The target is MlaB from Shewanella, the anti-anti-sigma factor of an ABC-type phospholipid uptake system: MVEFVQQGNICHLKGRLSQDQVIALWPQRQSLLSQDTQILSLSELEYSDSAGVAFLLALVRQHATPLQLCSASAQLKKLIDLYDLQSFFSEEAN

The starting binder is a nanobody, numbered sequentially along its chain: QVQLVESGGGLVQPGGSLRLSCAASGFTSPGRFLLLLGWFRQAPGQGLEAVAAIIMLDGGAYYADSVKGRFTISRDNSKNTLYLQMNSLRAEDTAVYYCAAGLVSLYGYGSGEDYWGQGTLVTVSS

Predicted structure:
């Protein structure tokens, strides 16, 4: 089970973002983040798989302004690298 | 442009089978990537429920617990068609079934690329 915890301009993802959660949350993903969100903190995201990566990508690309991923695990970074998705996640504000 | 057209719904007795089809087109563009193809349903007075989906990154098929072992999702890339084979149907499977596609674009923000069909009604009479 994954939990979205909004604290100011940071949204913390907690728990597990796997295939079951991705499918269940897909229809409502437009409402999971406030428009003011600037950072997705992944420090408490205990598990993610390729479906979770796809979901994070959808959240980042649908958001009206650039989102910064923070504290991604080594496992998650490896998945992003494996699928060559770095360019989809990073658009620098500079 | 992306189009999703469902077909195959109808009235069926409990224990029966139906095969839903979703004709999908318009996914081939530079910088657009298909992430998810799936089936969702909505029973009267209820919210949308995920039924089954294919996650394109790994190609895996995923199912809601309520349909595991009874439903099979598949895709024919040559015809660009998504299928849902529904066996051992129950009254609680009665719903409008929607085909859905989720895409992302490399070049832009704030554009959710959600595409939904108009839905096809499945009625399982008890």
């Amino acid at each position: 089970m994954v939990e979205f915890v909004q604290q100011g301009n940071i949204c913390h993802l907690k728990g597990r973002l796997s295939q079951d959660q991705v499918i269940a949350l897909w229809p409502q993903r437009q409402s999971l983040l406030s428009q003011d969100t600037q950072i997705l903190s992944l420090s408490e995201l205990e598990y993610s798989d390729s479906a979770g990566v796809a979901f994070l990508l959808a959240l980042v690309r649908q958001h009206a302004t650039p989102l910064q991923l923070c504290s991604a695990s080594a496992q998650l970074k490896k998945l992003i690298d494996l699928y060559d998705l770095q360019s989809f996640f990073s658009e620098e504000a500079n | 442009q992306v189009q999703l057209v469902e077909s195959g719904g109808g009235l069926v007795q409990p224990g029966g089978s139906l095969r839903l089809s979703c004709a999908a087109s318009g996914f081939t563009s530079p910088g657009r990537f298909l992430l998810l193809l799936g089936w969702f349903r909505q029973a009267p007075g209820q919210g949308l429920e995920a039924v089954a989906a294919i996650i394109m990154l790994d190609g895996g098929a995923y199912y809601a617990d309520s349909v595991k072992g009874r439903f099979t999702i598949s895709r024919d890339n040559s015809k660009n068609t998504l299928y849902l084979q529904m066996n051992s149907l129950r009254a609680e499977d009665t719903a409008v079934y929607y085909c859905a596609a989720g895409l992302v674009s490399l070049y832009g923000y704030g554009s959710g690329e959600d595409y939904w069909g108009q839905g096809t009604l499945v009625t399982v009479s008890s």

The site is largely helical. Target I23, W26 and P27 meet the nanobody's framework and residues of CDR1 and CDR2. Binder L35 and L57 cover a nonpolar surface around target A54, while CDR3 runs past target R61 and H63. All structures and outcomes here come from computation, and none from experiment.

## Trial 1: G102L

G102L in CDR3 leaves computed binding about where it started. Glycine only grazes target W26, whereas leucine rests against W26 and A58. There appears to be room for a side chain, but the added nonpolar contact brings no benefit. The starting design remains the current lead.

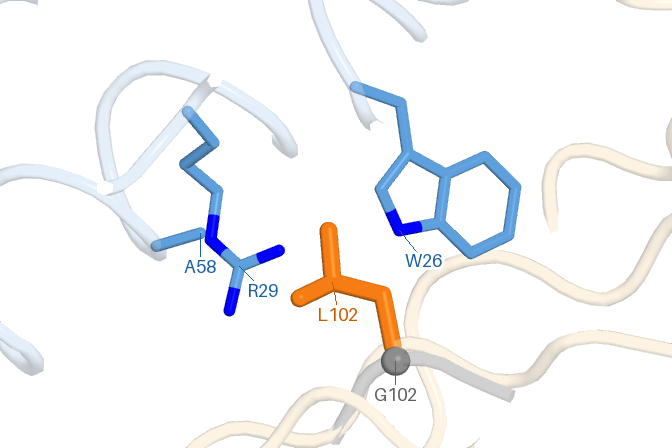
G102L beside target W26, R29 and A58, with the old side chain gray, the new one orange and target residues blue. Only one of the repeated predictions is pictured each time, with dashes for its possible hydrogen bonds; the discussion ignores those that don't recur across predictions.

## Trial 2: G110T

Predicted affinity is lower with G110T. This CDR3 glycine makes backbone-to-backbone hydrogen bonds with target R61 and H63, and the threonine variant cannot be placed reliably. A branched side chain may hinder so close an approach of the main chains.

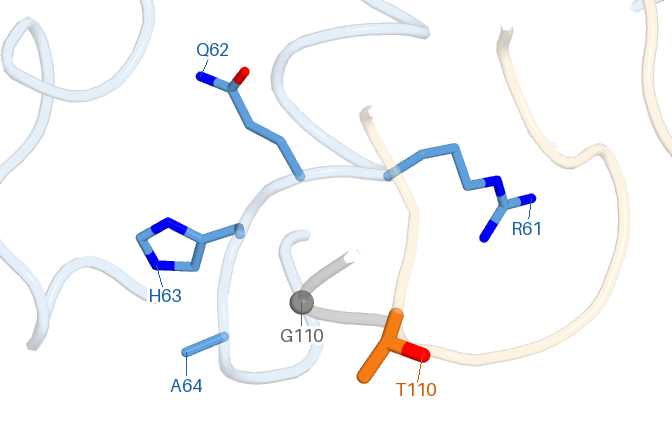
G110T beside target R61, Q62, H63 and A64.

## Trial 3: L36T

L36T in CDR1 sends computed binding sharply down. Leucine lies against target W26; with threonine, the binding arrangement is uncertain. The shorter, more polar side chain probably covers the indole ring poorly.

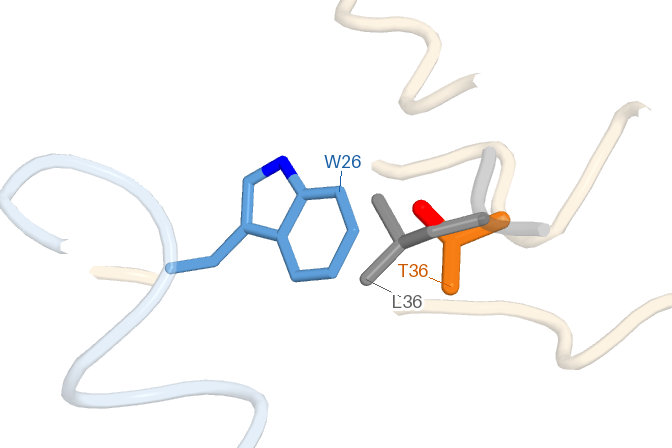
L36T near target W26, with the variant superimposed on the earlier pose.

## Trial 4: G110W

With G110W, predicted affinity is far lower. No dependable complex emerges to show whether the backbone bonds to target R61 and H63 survive. Together with the threonine result, this suggests that the loop needs glycine's small size or conformational freedom.

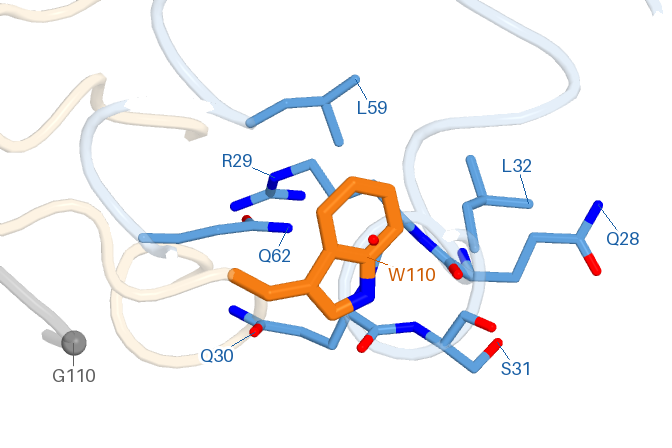
G110W overlaid on the earlier pose, near target R29, Q30, L59 and Q62.

## Trial 5: G102D

Computed binding falls steeply with G102D. The glycine lies at the edge of target W26, and the aspartate variant has no well-defined placement. Since leucine is tolerated, size is an unlikely cause; partly burying a charge is more plausible, even with target R29 nearby.

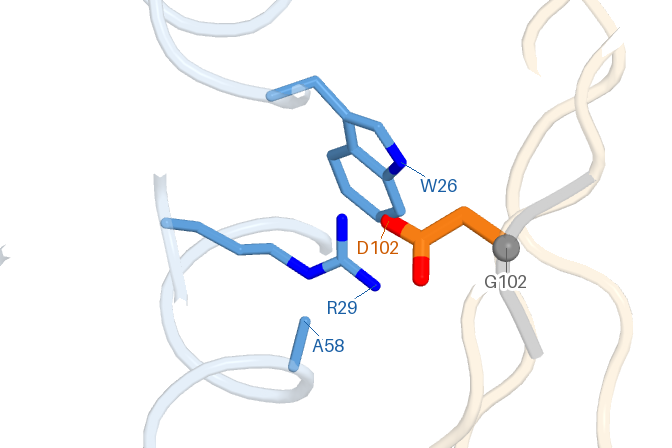
G102D overlaid on the earlier pose, near target W26, R29 and A58.

## Trial 6: D58G/G108S

D58G/G108S makes no appreciable difference to predicted affinity. Binder position 58 gives up its hydrogen bond to target S50, and position 108 its backbone bond to target R61. Meanwhile, binder I55 gains contact with target V22 and I23, which may offset those losses. Neither mutation is kept.

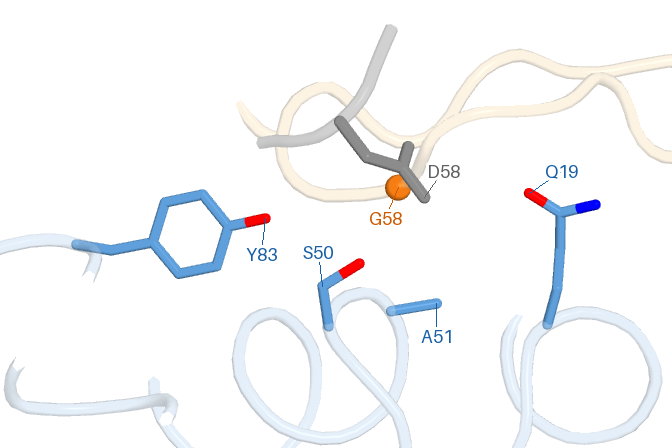
D58G beside target Q19, S50, A51 and Y83.

## Trial 7: A53F/D58Y

The CDR2 pair A53F/D58Y lowers computed binding. In the current lead, A53 touches target I23 and D58 bonds to target S50; the variant's contacts are uncertain. An aromatic ring might crowd either spot, but the two effects cannot be separated.

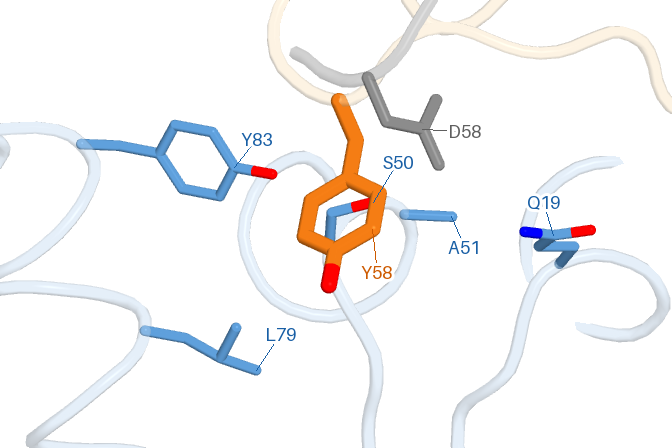
D58Y overlaid on the earlier pose, near target S50, A51 and Y83.

## Trial 8: D58Q/V104W

Predicted affinity is much lower for D58Q/V104W. Binder V104 normally nestles among target L57, A58 and R61, and the variant yields no trustworthy arrangement. Tryptophan may be too large there, although altering the partner of target S50 could also contribute.

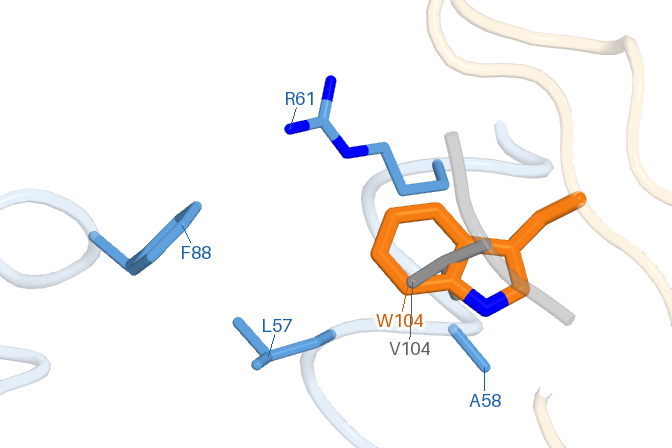
V104W among target L57, A58, R61 and F88.

## Trial 9: Y109Q

Computed binding holds steady with Y109Q in CDR3. Tyrosine leans on target P66, while glutamine touches target T65 and hydrogen-bonds to the backbone of V60 and H63. Trading ring packing for polar bonds appears to be an even exchange, and the starting design is still the current lead.

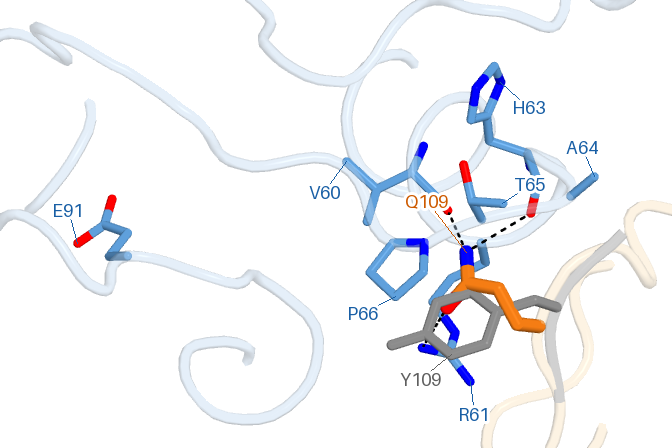
Y109Q beside target V60, H63, T65 and P66.

## Trial 10: G102S

G102S raises predicted affinity and gives a new current lead. Where glycine scarcely reaches target W26, serine sits against it and hydrogen-bonds to both W26 and R29. A small, neutral hydroxyl seems to satisfy polar groups that leucine cannot, without the cost of aspartate's charge.

Other contacts shift too. Binder S111 gains a bond to the backbone of target R61, for example, while binder V104 and W116 lose touch with target A58 and P27, respectively.

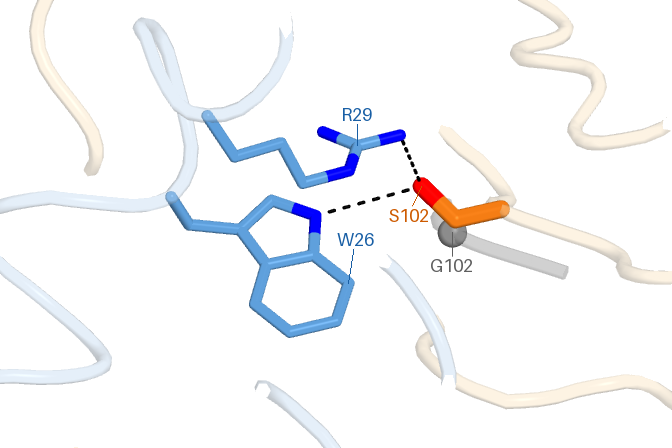
G102S beside target W26 and R29.

## Trial 11: Y62T

Computed binding goes up when Y62T is added, and this CDR2 mutation is kept. Tyrosine touches target Q19, I23 and A51. Threonine gives up A51, retains the others and hydrogen-bonds to the Q19 backbone. Its hydroxyl, held close to the main chain, is probably better placed for this helix.

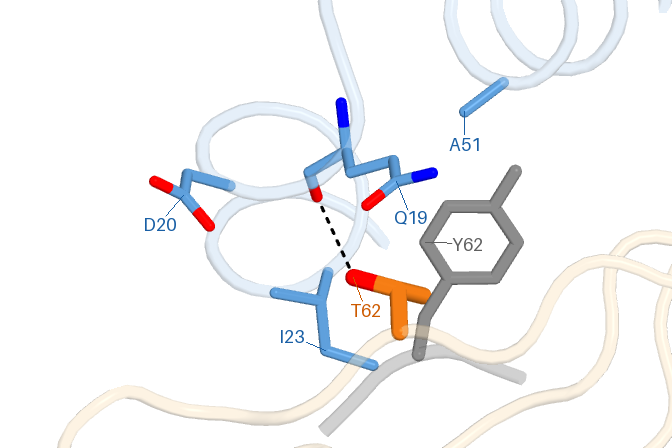
Y62T beside target Q19, D20, I23 and A51.

## Trial 12: Y107R

Predicted affinity is essentially unchanged by Y107R, which is not carried forward. Tyrosine and arginine both merely brush target R61, so this CDR3 side chain seems to contribute little to recognition.

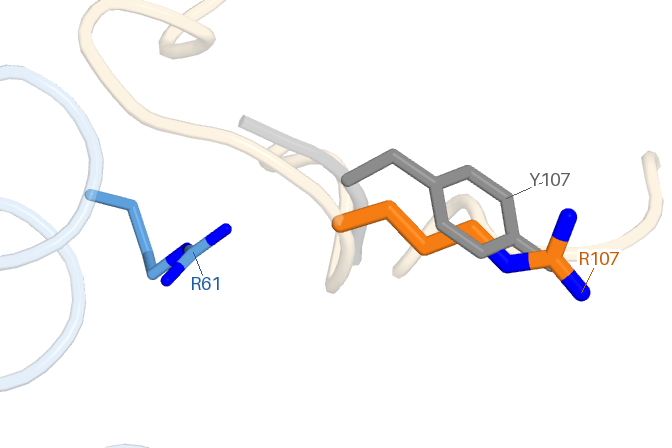
Y107R near target R61.

## Trial 13: L36Q

L36Q brings computed binding down. Leucine's contact with target W26 disappears, glutamine finds no stable partner on the target, and the nanobody docks differently. As with threonine, a polar group appears to be a poor substitute at this hydrophobic contact.

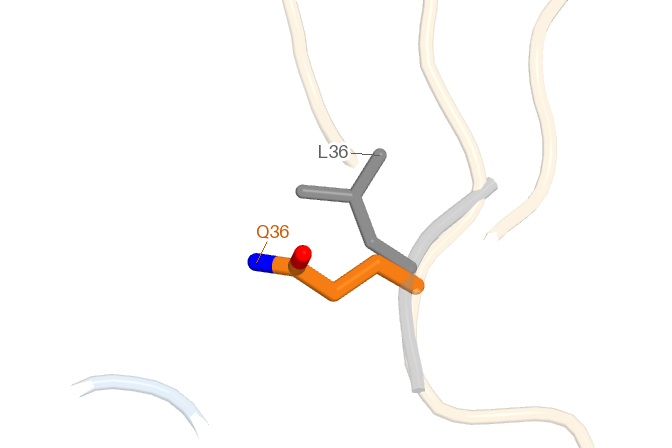
L36Q, with the earlier binder superimposed on the new pose and no target residue close enough to draw.

## Trial 14: L106R/G112S

Predicted affinity is higher with L106R/G112S, and both CDR3 mutations join the current lead. Arginine preserves leucine's backbone bond to target R61 and its packing against F88, and adds a hydrogen bond to S87. Its long stem and polar tip can serve both roles.

Binder position 112, formerly just skimming target R61 and Q62, now bonds to Q30, and binder D58 gains contact with target Y83. Either mutation, or both, could account for the gain.

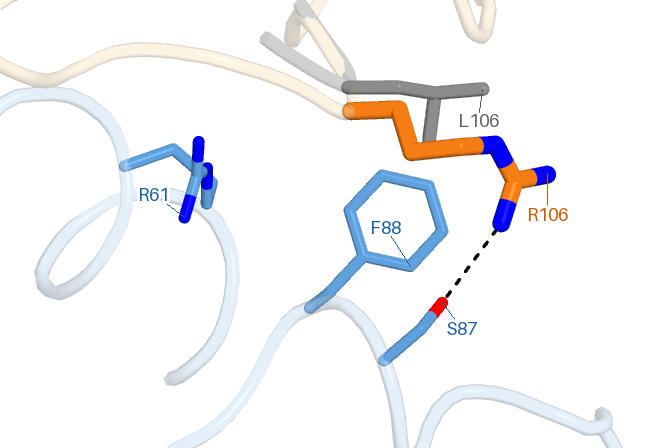
L106R beside target R61, S87 and F88.

## Trial 15: A53V/A61L

With A53V/A61L in CDR2, computed binding rises, and the variant becomes the current lead. Binder A53 by now makes only glancing contact with target I23, and valine closes the gap. Position 61 stays at the fringe of target Q19, while binder T62 loses its bond to the Q19 backbone. Better hydrophobic packing is a plausible explanation, but neither mutation is tested alone.

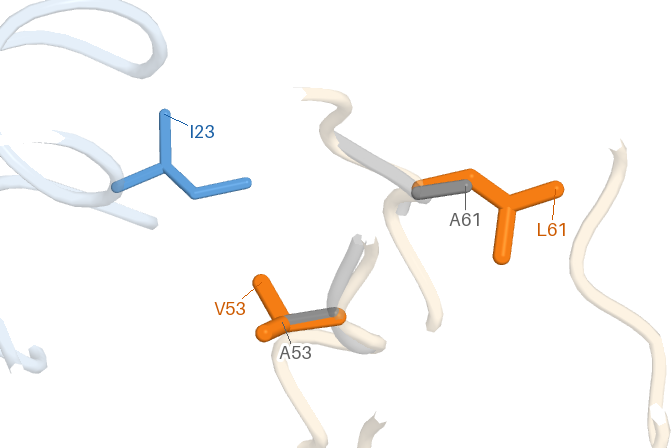
A53V/A61L with target I23.

## Trial 16: L36I/T62Q

L36I/T62Q makes predicted affinity far lower, so the current lead stands. Isoleucine still meets target W26, but glutamine keeps only target Q19 and loses I23. Binder L35 also parts from target L57. The lost nonpolar contacts may explain the drop, which cannot be assigned to either mutation.

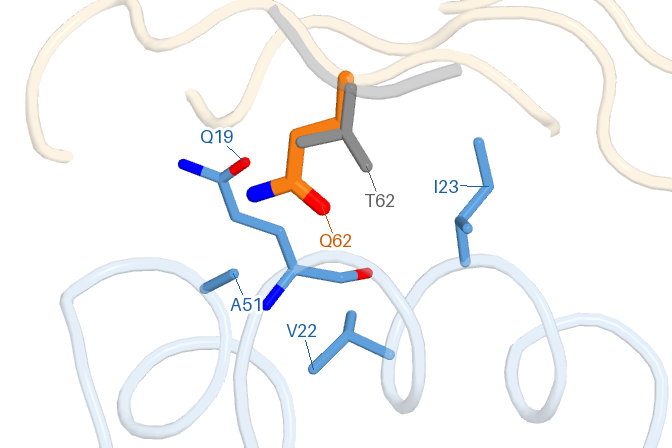
T62Q beside target Q19, V22, I23 and A51.

## The resulting design

The best design overall carries A53V/A61L/T62 in CDR2, that is, the mutations A53V/A61L/Y62T, together with G102S/L106R/G112S in CDR3. Its interface is modelled with confidence, and its predicted affinity is far higher than at the start.

Its sequence is: QVQLVESGGGLVQPGGSLRLSCAASGFTSPGRFLLLLGWFRQAPGQGLEAVAVIIMLDGGLTYADSVKGRFTISRDNSKNTLYLQMNSLRAEDTAVYYCAASLVSRYGYGSSEDYWGQGTLVTVSS

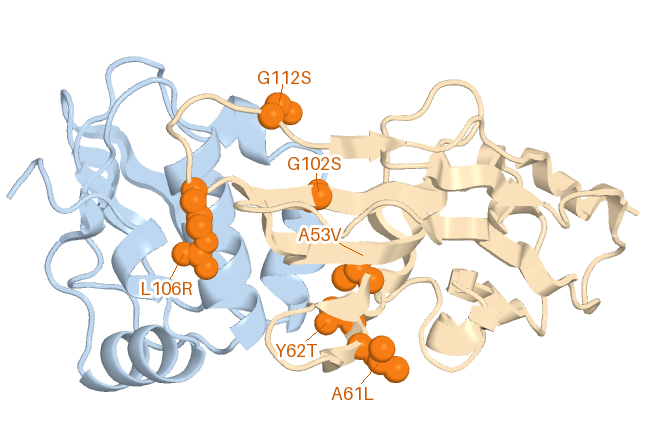
The final complex, with the target pale blue, the binder pale orange and side chains that differ from the start as orange spheres.

## What MlaB wants from a binder

The predictions favor a nonpolar center. Binder L35, L36 and F40 cover target W26, binder V53 and T62 meet target I23, and binder L57 lies against target V53, A54, Y83 and L85. Binder V104 fits beside target L57 and F88, while the CDR3 backbone at S105, G108 and G110 holds target R61.

Around this center they favor well-placed polar groups: serine at binder position 102 bonding to target W26, threonine at 62 and, as a pair, R106 and S112 reaching target S87 and Q30. Binder D114 and K68 form salt bridges with target R29 and D20, although no trial tests them.

The predictions argue against polar residues at binder position 36, aspartate at 102 and bulkier replacements for G110. Large aromatics at 53, 58 or 104 and the L36I/T62Q combination also fare poorly, though that evidence comes only from paired mutations.